Nanobody designs against an Intrasporangiaceae polyketide cyclase

A phenylalanine on a loop was the most distinctive residue of the site on this target, a polyketide cyclase from Intrasporangiaceae. Its ring met all three CDRs of the starting nanobody. All structures and binding outcomes here came from prediction, and nothing was measured.

Target sequence: MFTLTRESALPPAELWQRLAALGDHADSVPLTTTIADPGAPAPGWRFTARTALGPLRFDDSMFVEEWEPPRRWRVRKTGFLKGWAEAVVTPTAGGSRLTWTEELWFELPGLTGVTRRVGDVLGPLIFGPVVNRLARADR

Starting nanobody: EVQLVESGGGLVQAGESLRLSCAASGSLSGALMVGWYRQPPGKQREGVAAIIFQILKIYAESVKGRFAISKANAKNTVYLQMNSLRPEDTAVYYCKVYLSSSSYWGQGTQVTVSS

The predicted pose of the binder on its target:
């Protein structure tokens, strides 16, 4: 599991609005589009980040496991990539703080633990730019 | 639908090498995972080695440094080079492919390592 923490000049309510727009988080990920259920996020609301690189198609399928506006959500990964992600908004003197906690693995009996360790090393590199973009005060 | 046929199993002595092959009936260039599993006598099937996203090679700790997975997409074939075999490597070895949101398995090939 890994944790990314970012200070933000955004007020907590604005940071929450960005975090709550789950369909937009993959916009910074190359070759990726989001397919989501109609309506607003709530427990059981599903969405998929679809990446296409030539013949390779990867669907990161998720559902909202916990939804606690205006401060917290948790999603569960159910496709080929397993795991969960949690985002927490905390008010601060300078604005707000985003705390992003995530765990990733592939369910490959006998190999699952190795894949979890790889996720712990590579996850911050993959999700760091996403979390940075969500916490930035511009736009 | 993809059919998978393993070959290259047999009886060998400890310290020897074997090369397993898994021939697929279709293209593997779209596979999210190609890999090898094994079922030792009296145990559950366990993962041995895999290629994820066509590039990331992972290995069970018990085989790391001794086994090498590879694939040849032009031949629709996945390989497992098994070096420095031990009696503990005795198992039925299965090829697995995850393609188009489905898993496909071969029927298995027996590997027996005697001391």
């Amino acid at each position: 599991m890994f944790t990314l923490t970012r200070e933000s000049a955004l007020p907590p309510a604005e940071l929450w609005q960005r975090l709550a727009a789950l369909g937009d988080h993959a916009d910074s990920v190359p070759l990726t589009t989001t397919i989501a259920d109609p309506g607003a996020p709530a427990p059981g609301w599903r969405f998929t980040a679809r990446t296409a690189l030539g013949p390779l198609r990867f669907d990161d399928s998720m559902f909202v496991e916990e939804w606690e506006p205006p401060r917290r959500w948790r999603v569960r990964k159910t496709g080929f990539l397993k795991g969960w992600a949690e985002a927490v908004v905390t008010p601060t003197a300078g604005g707000s703080r985003l705390t992003w906690t995530e765990e990733l693995w592939f369910e490959l009996p006998g190999l699952t633990g190795v894949t979890r360790r790889v996720g712990d090393v590579l996850g911050p590199l993959i999700f760091g730019p996403v979390v940075n973009r969500l916490a930035r005060a511009d736009r | 639908e993809v059919q998978l046929v393993e070959s290259g199993g047999g009886l060998v002595q400890a310290g020897e090498s074997l090369r397993l092959s898994c021939a697929a009936s279709g293209s593997l260039s779209g596979a999210l995972m190609v890999g090898w599993y094994r079922q030792p006598p009296g145990k559950q099937r366990e993962g041995v080695a895999a290629i994820i996203f066509q590039i990331l090679k992972i290995y069970a700790e018990s085989v790391k440094g001794r086994f090498a997975i590879s694939k040849a997409n032009a031949k629709n074939t996945v390989y497992l080079q098994m070096n420095s075999l031990r009696p503990e490597d005795t198992a039925v070895y299965y090829c697995k492919v995850y393609l188009s949101s489905s898993s496909y398995w071969g029927q298995g090939t027996q590997v027996t390592v005697s001391s």

Numbering runs sequentially along each chain and follows no antibody scheme. The phenylalanine was target F80, contacted by binder L32, M33, I52 and Y98. The rest of the site was largely hydrophobic and included target L56 and F58 on a strand, P55, F106, L108 and L111 in loops, and V114 and V118 in a helix. Each design made one edit to the template, meaning the best design so far, which at first was the starting nanobody.

1. G30M added a long side chain in CDR1, where the glycine had only grazed target P55 and L56. As far as binding the target goes, the edit was predicted to be strongly detrimental, and it was dropped. The nanobody could no longer be placed reliably. Glycine takes little room and allows unusual backbone angles, and the loop may have needed either property.

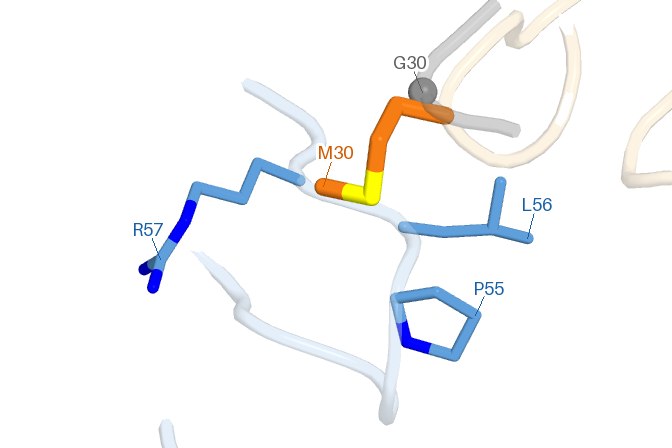
G30M near target P55, L56 and R57, with the old side chain gray, the new one orange and target residues blue, as in all close-ups. Only one of the repeated predictions is pictured each time, with dashes for its possible hydrogen bonds; the text counts only contacts that most of the models share.

2. F53A removed a CDR2 ring that had rested against target F58 and F106. When the edit was modeled, the complex was essentially unaffected, and the template kept F53. The alanine made only a glancing contact with target L56. The ring apparently added little net stability, perhaps because binder L32 and I52 also covered those target phenylalanines.

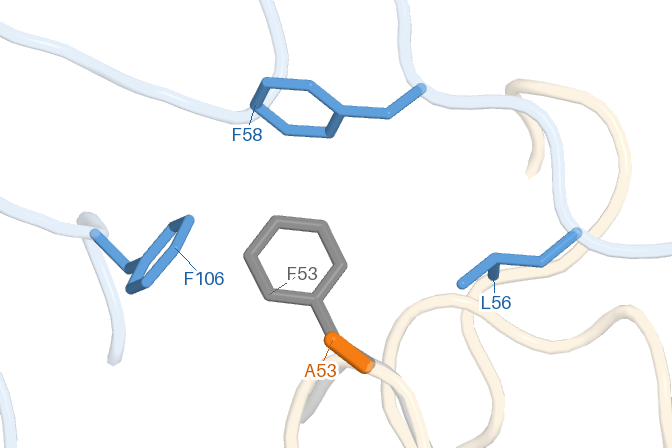
F53A with target L56, F58 and F106.

3. Y98W enlarged the CDR3 aromatic residue that had lain against target F80. The model indicated severely impaired binding, so the edit was discarded. No dependable arrangement of the complex emerged. Tryptophan's broad, rigid double ring may not have fitted among the other binder side chains gathered around F80.

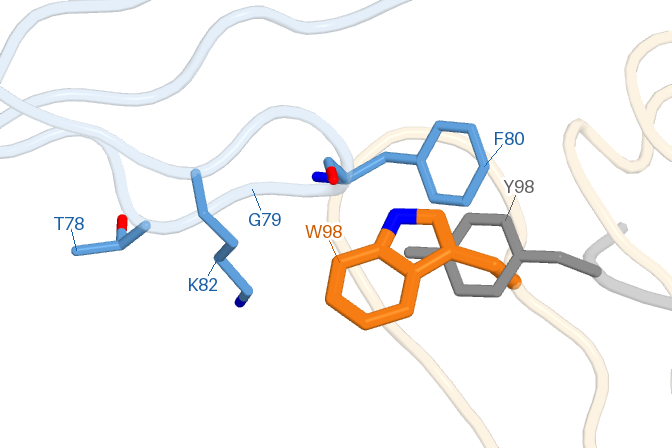
Y98W with target T78, G79, F80 and K82.

4. I58M put an unbranched, flexible side chain at a CDR2 position whose isoleucine had contacted target L111 and V114. For target binding, the edit was computed to be highly detrimental, and the template stayed as it was. The nanobody's position became uncertain. Methionine is also hydrophobic, so its longer reach or its lack of a branch was the likelier problem.

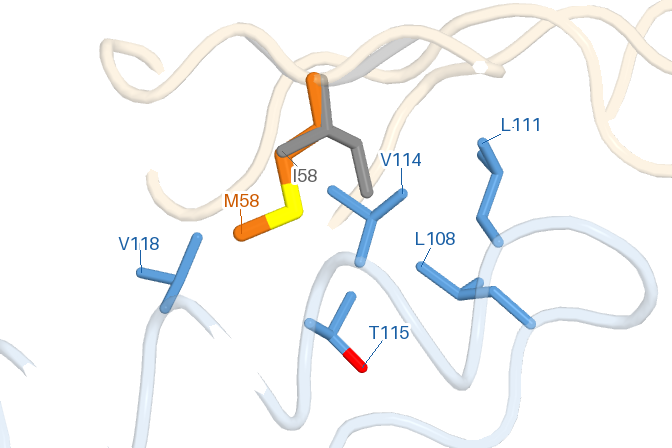
I58M with target L108, L111, V114, T115 and V118.

5. S29D introduced a negative charge in CDR1, where the serine had sat against target P55. In the modeled complex, stability was about the same, and the edit was not adopted. The aspartate kept the P55 contact and found no new partner. The position probably lay at the rim, where a carboxylate could stay in water at little cost.

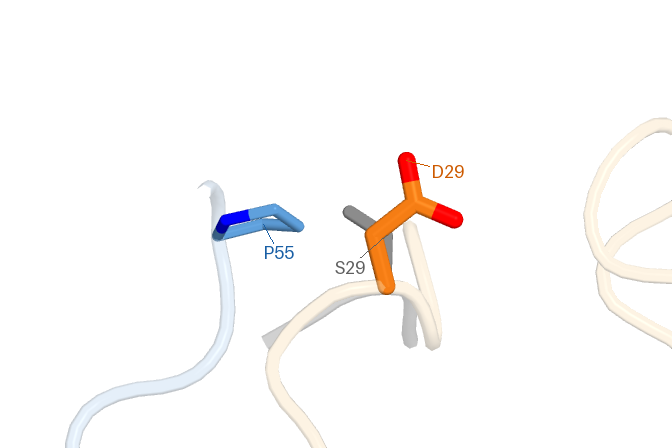
S29D beside target P55.

6. A50N placed a polar amide in CDR2, where the alanine had lightly brushed target L111. The prediction was for greatly impaired binding, and the edit was rejected. The complex had no trustworthy geometry. A light contact need not mean spare room, and an amide beside a leucine may have been both crowded and short of hydrogen-bond partners.

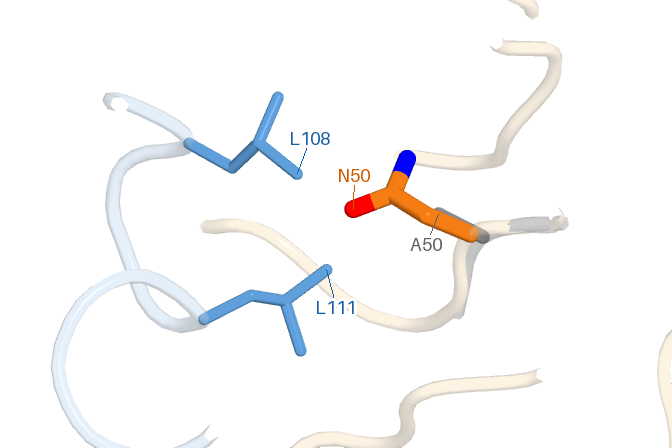
A50N laid onto the template's pose, with target L108 and L111.

7. A50T gave the same alanine, at the edge of target L111, an extra methyl and a hydroxyl. As far as binding goes, this was predicted to be very detrimental, and A50 stayed. Again the nanobody had no reliable placement. Threonine branches right next to the backbone, so even this modest addition may have exceeded the available space.

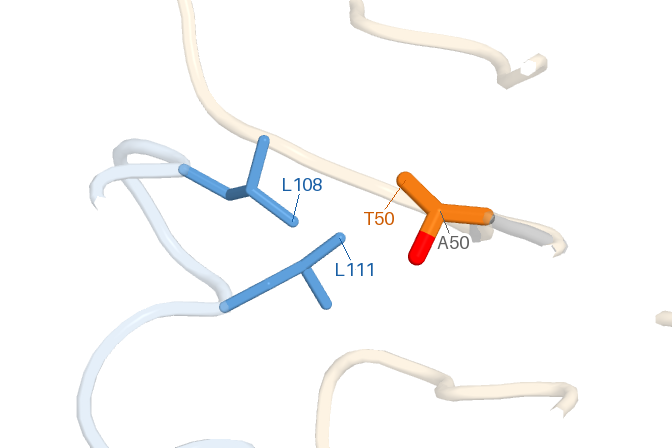
A50T overlaid on the template's pose, with target L108 and L111.

8. Y98F removed the hydroxyl from the CDR3 ring adjoining target F80. When it was modeled, the complex was largely unaffected, and the template retained the tyrosine. The phenylalanine still lay against F80. This suggested that the contact came from the carbon portion of the side chain and that the hydroxyl contributed little.

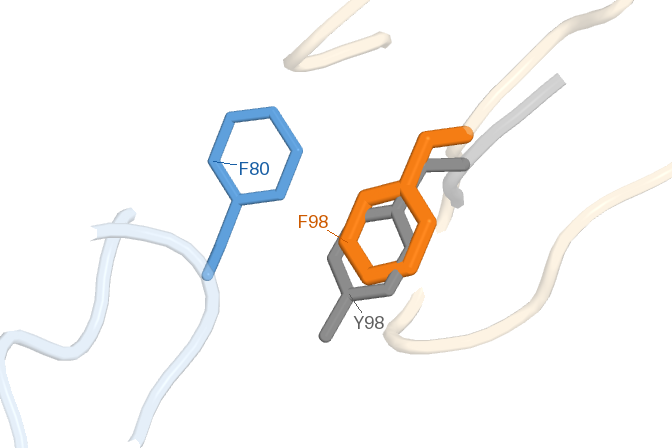
Y98F beside target F80.

9. A50R exchanged the small methyl near target L111 for a long, positively charged side chain. The model pointed to heavily impaired binding, and the edit was set aside. No convincing bound arrangement was found. Arginine probably could not be accommodated so close to the hydrophobic target loop, and burying its charge would have added to the cost.

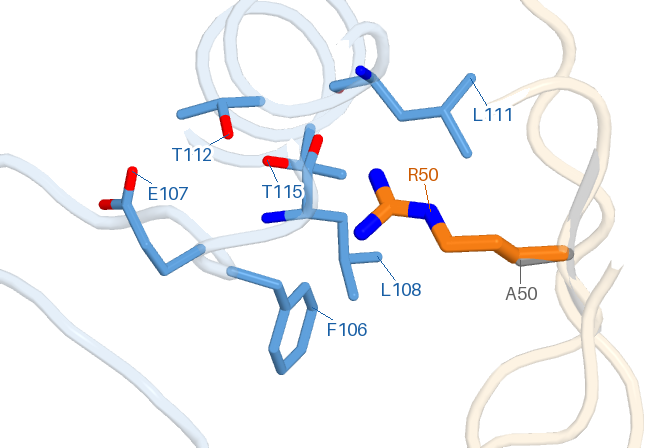
A50R laid onto the template's pose, with target F106, E107, L108, L111, T112 and T115.

10. I58L kept the size of the isoleucine that had met target L111 and V114 but moved its branch one carbon outward. With respect to binding, the edit was predicted to be detrimental, though less so than methionine, and it was not kept. The complex could not be modeled with confidence. Since the two residues are isomers, shape seemed to matter here, particularly branching at the beta carbon.

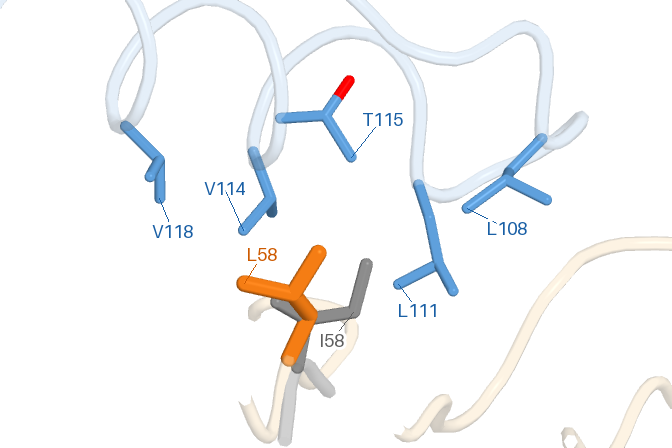
I58L with target L108, L111, V114, T115 and V118.

11. M33Y substituted an aromatic ring for the CDR1 methionine that had leaned on target F80. Once the edit was modeled, the complex was destabilized, and the template kept M33. The tyrosine held on to F80 and also reached target L108, so the added contact did not explain the result. Methionine's flexibility may have let it fit this surface with less strain.

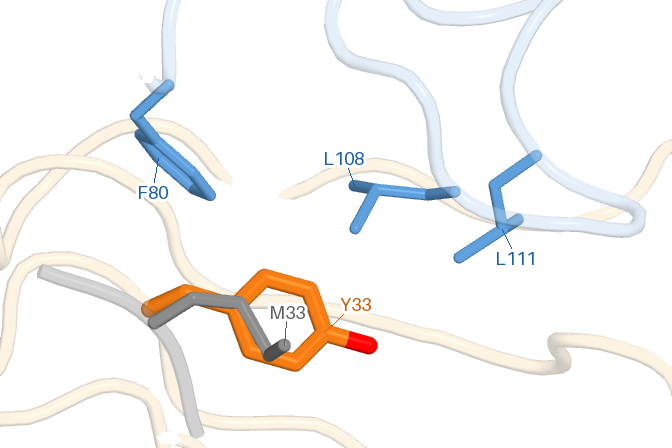
M33Y with target F80, L108 and L111.

12. A50G deleted the methyl that had skimmed target L111. The computed result was sharply impaired binding, and the template was unchanged. The nanobody again lacked a well-defined position. With both smaller and larger residues disfavored, alanine appeared to fill a tight space while steadying the CDR2 backbone, which glycine would have loosened.

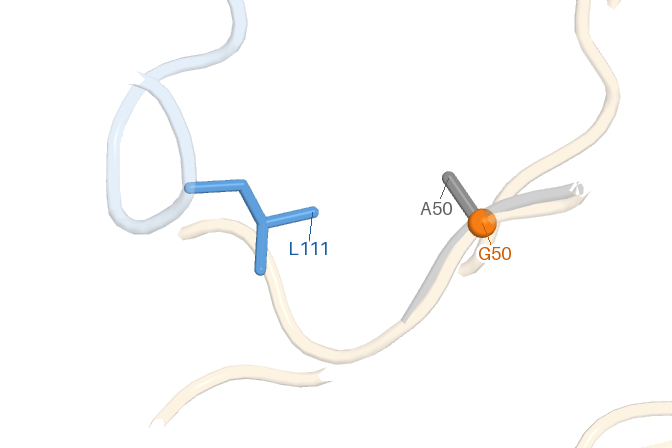
A50G overlaid on the template's pose, with target L111.

13. I58V shortened by one carbon the side chain that had touched target L111 and V114. As far as binding the target goes, the edit was predicted to be beneficial, and this design became the template. The valine kept V114, gave up L111 and gained target T115. It retained the beta branch that leucine and methionine lacked, and its shorter reach probably let CDR2 settle more comfortably against the helix.

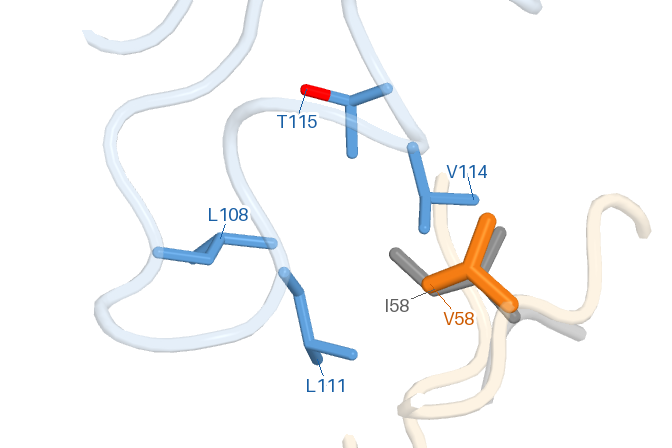
I58V with target L108, L111, V114 and T115.

14. L56M, made on the template carrying V58, lengthened a CDR2 side chain that had rested on target V118. When this was modeled, the complex was destabilized, so the binder kept L56. The methionine maintained the V118 contact and extended to target F106, which offered no obvious reason for the decline. Leucine may have fitted more snugly, with less flexibility to lose on binding.

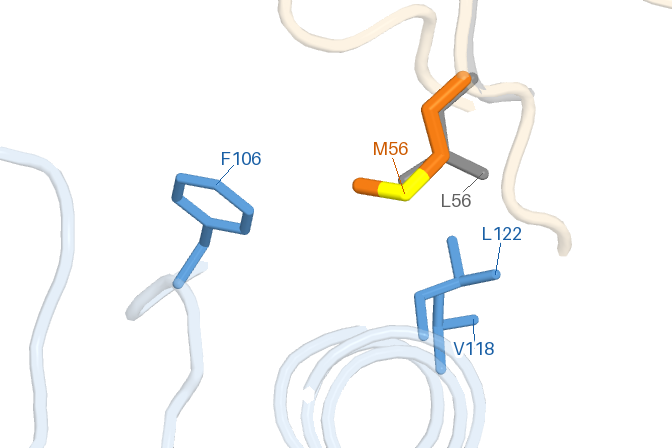
L56M with target F106, V118 and L122.

15. G30N put a short polar side chain on the CDR1 glycine that had bordered target P55 and L56. The model gave impaired binding, and the edit was left out. The asparagine lay against P55, and the setback was milder than with methionine. Asparagine is smaller and adopts some glycine-like backbone angles, so either crowding or loop geometry could have accounted for that order.

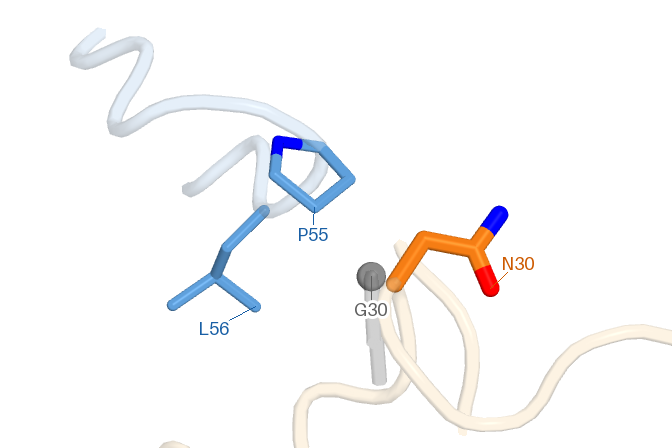
G30N with target P55 and L56.

16. Y98R replaced the CDR3 ring next to target F80 with a flexible, positively charged side chain. For binding to the target, the edit was predicted to be beneficial, and it joined V58 in the template. The arginine still contacted F80, and binder F53 now reached that ring too, while a salt bridge between binder E61 and target R117 was lost. Arginine can lay its chain or its cationic tip against an aromatic face, and it may have adapted to this space better than the rigid rings did. The rearrangement elsewhere could also have contributed.

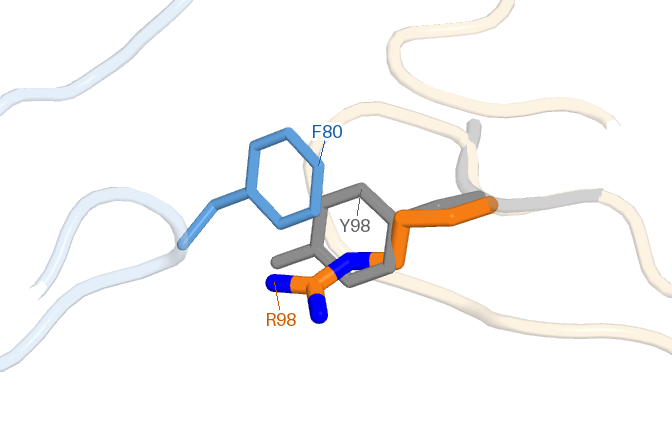
Y98R beside target F80.

The best design overall carried I58V and Y98R. Its interface was modeled with confidence, and it was predicted to bind far better than the starting nanobody.

Final nanobody: EVQLVESGGGLVQAGESLRLSCAASGSLSGALMVGWYRQPPGKQREGVAAIIFQILKVYAESVKGRFAISKANAKNTVYLQMNSLRPEDTAVYYCKVRLSSSSYWGQGTQVTVSS

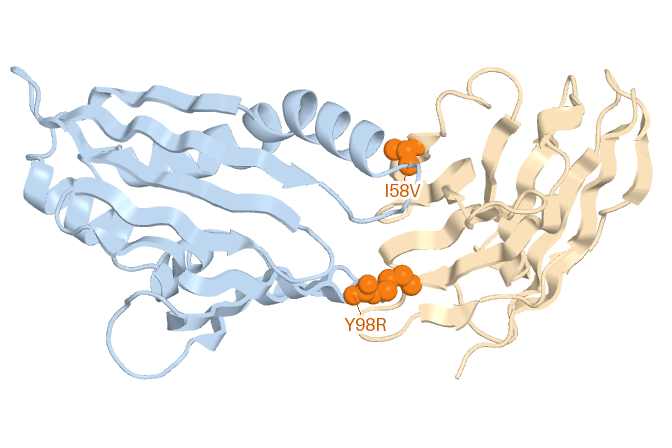
The whole final complex, with the target pale blue, the binder pale orange and the side chains that differ from the start as orange spheres.

For this target, the predictions favored a closely fitted, mostly hydrophobic surface centered on target F80. Binder L32, M33, I52, F53 and R98 surrounded that ring, with L32 also covering target L56 and F58, and I52 covering F106 and L108. The backbone of framework G47 hydrogen-bonded to that of target P109. L32, I52 and G47 were never edited, so their importance was inferred from contacts alone.

Near F80, the preferred side chains were flexible: methionine at binder position 33 and arginine at 98. Against the target helix, the predictions favored a short, beta-branched valine at 58 and leucine at 56. They also favored keeping G30 and especially A50, although both made only light contact. S29 tolerated aspartate, and F53 tolerated alanine in the starting design. The changes they disfavored were any tested replacement of G30 or A50, tyrosine at 33, tryptophan at 98, methionine at 56, and leucine or methionine at 58. Reaching an extra target residue did not by itself improve predicted binding.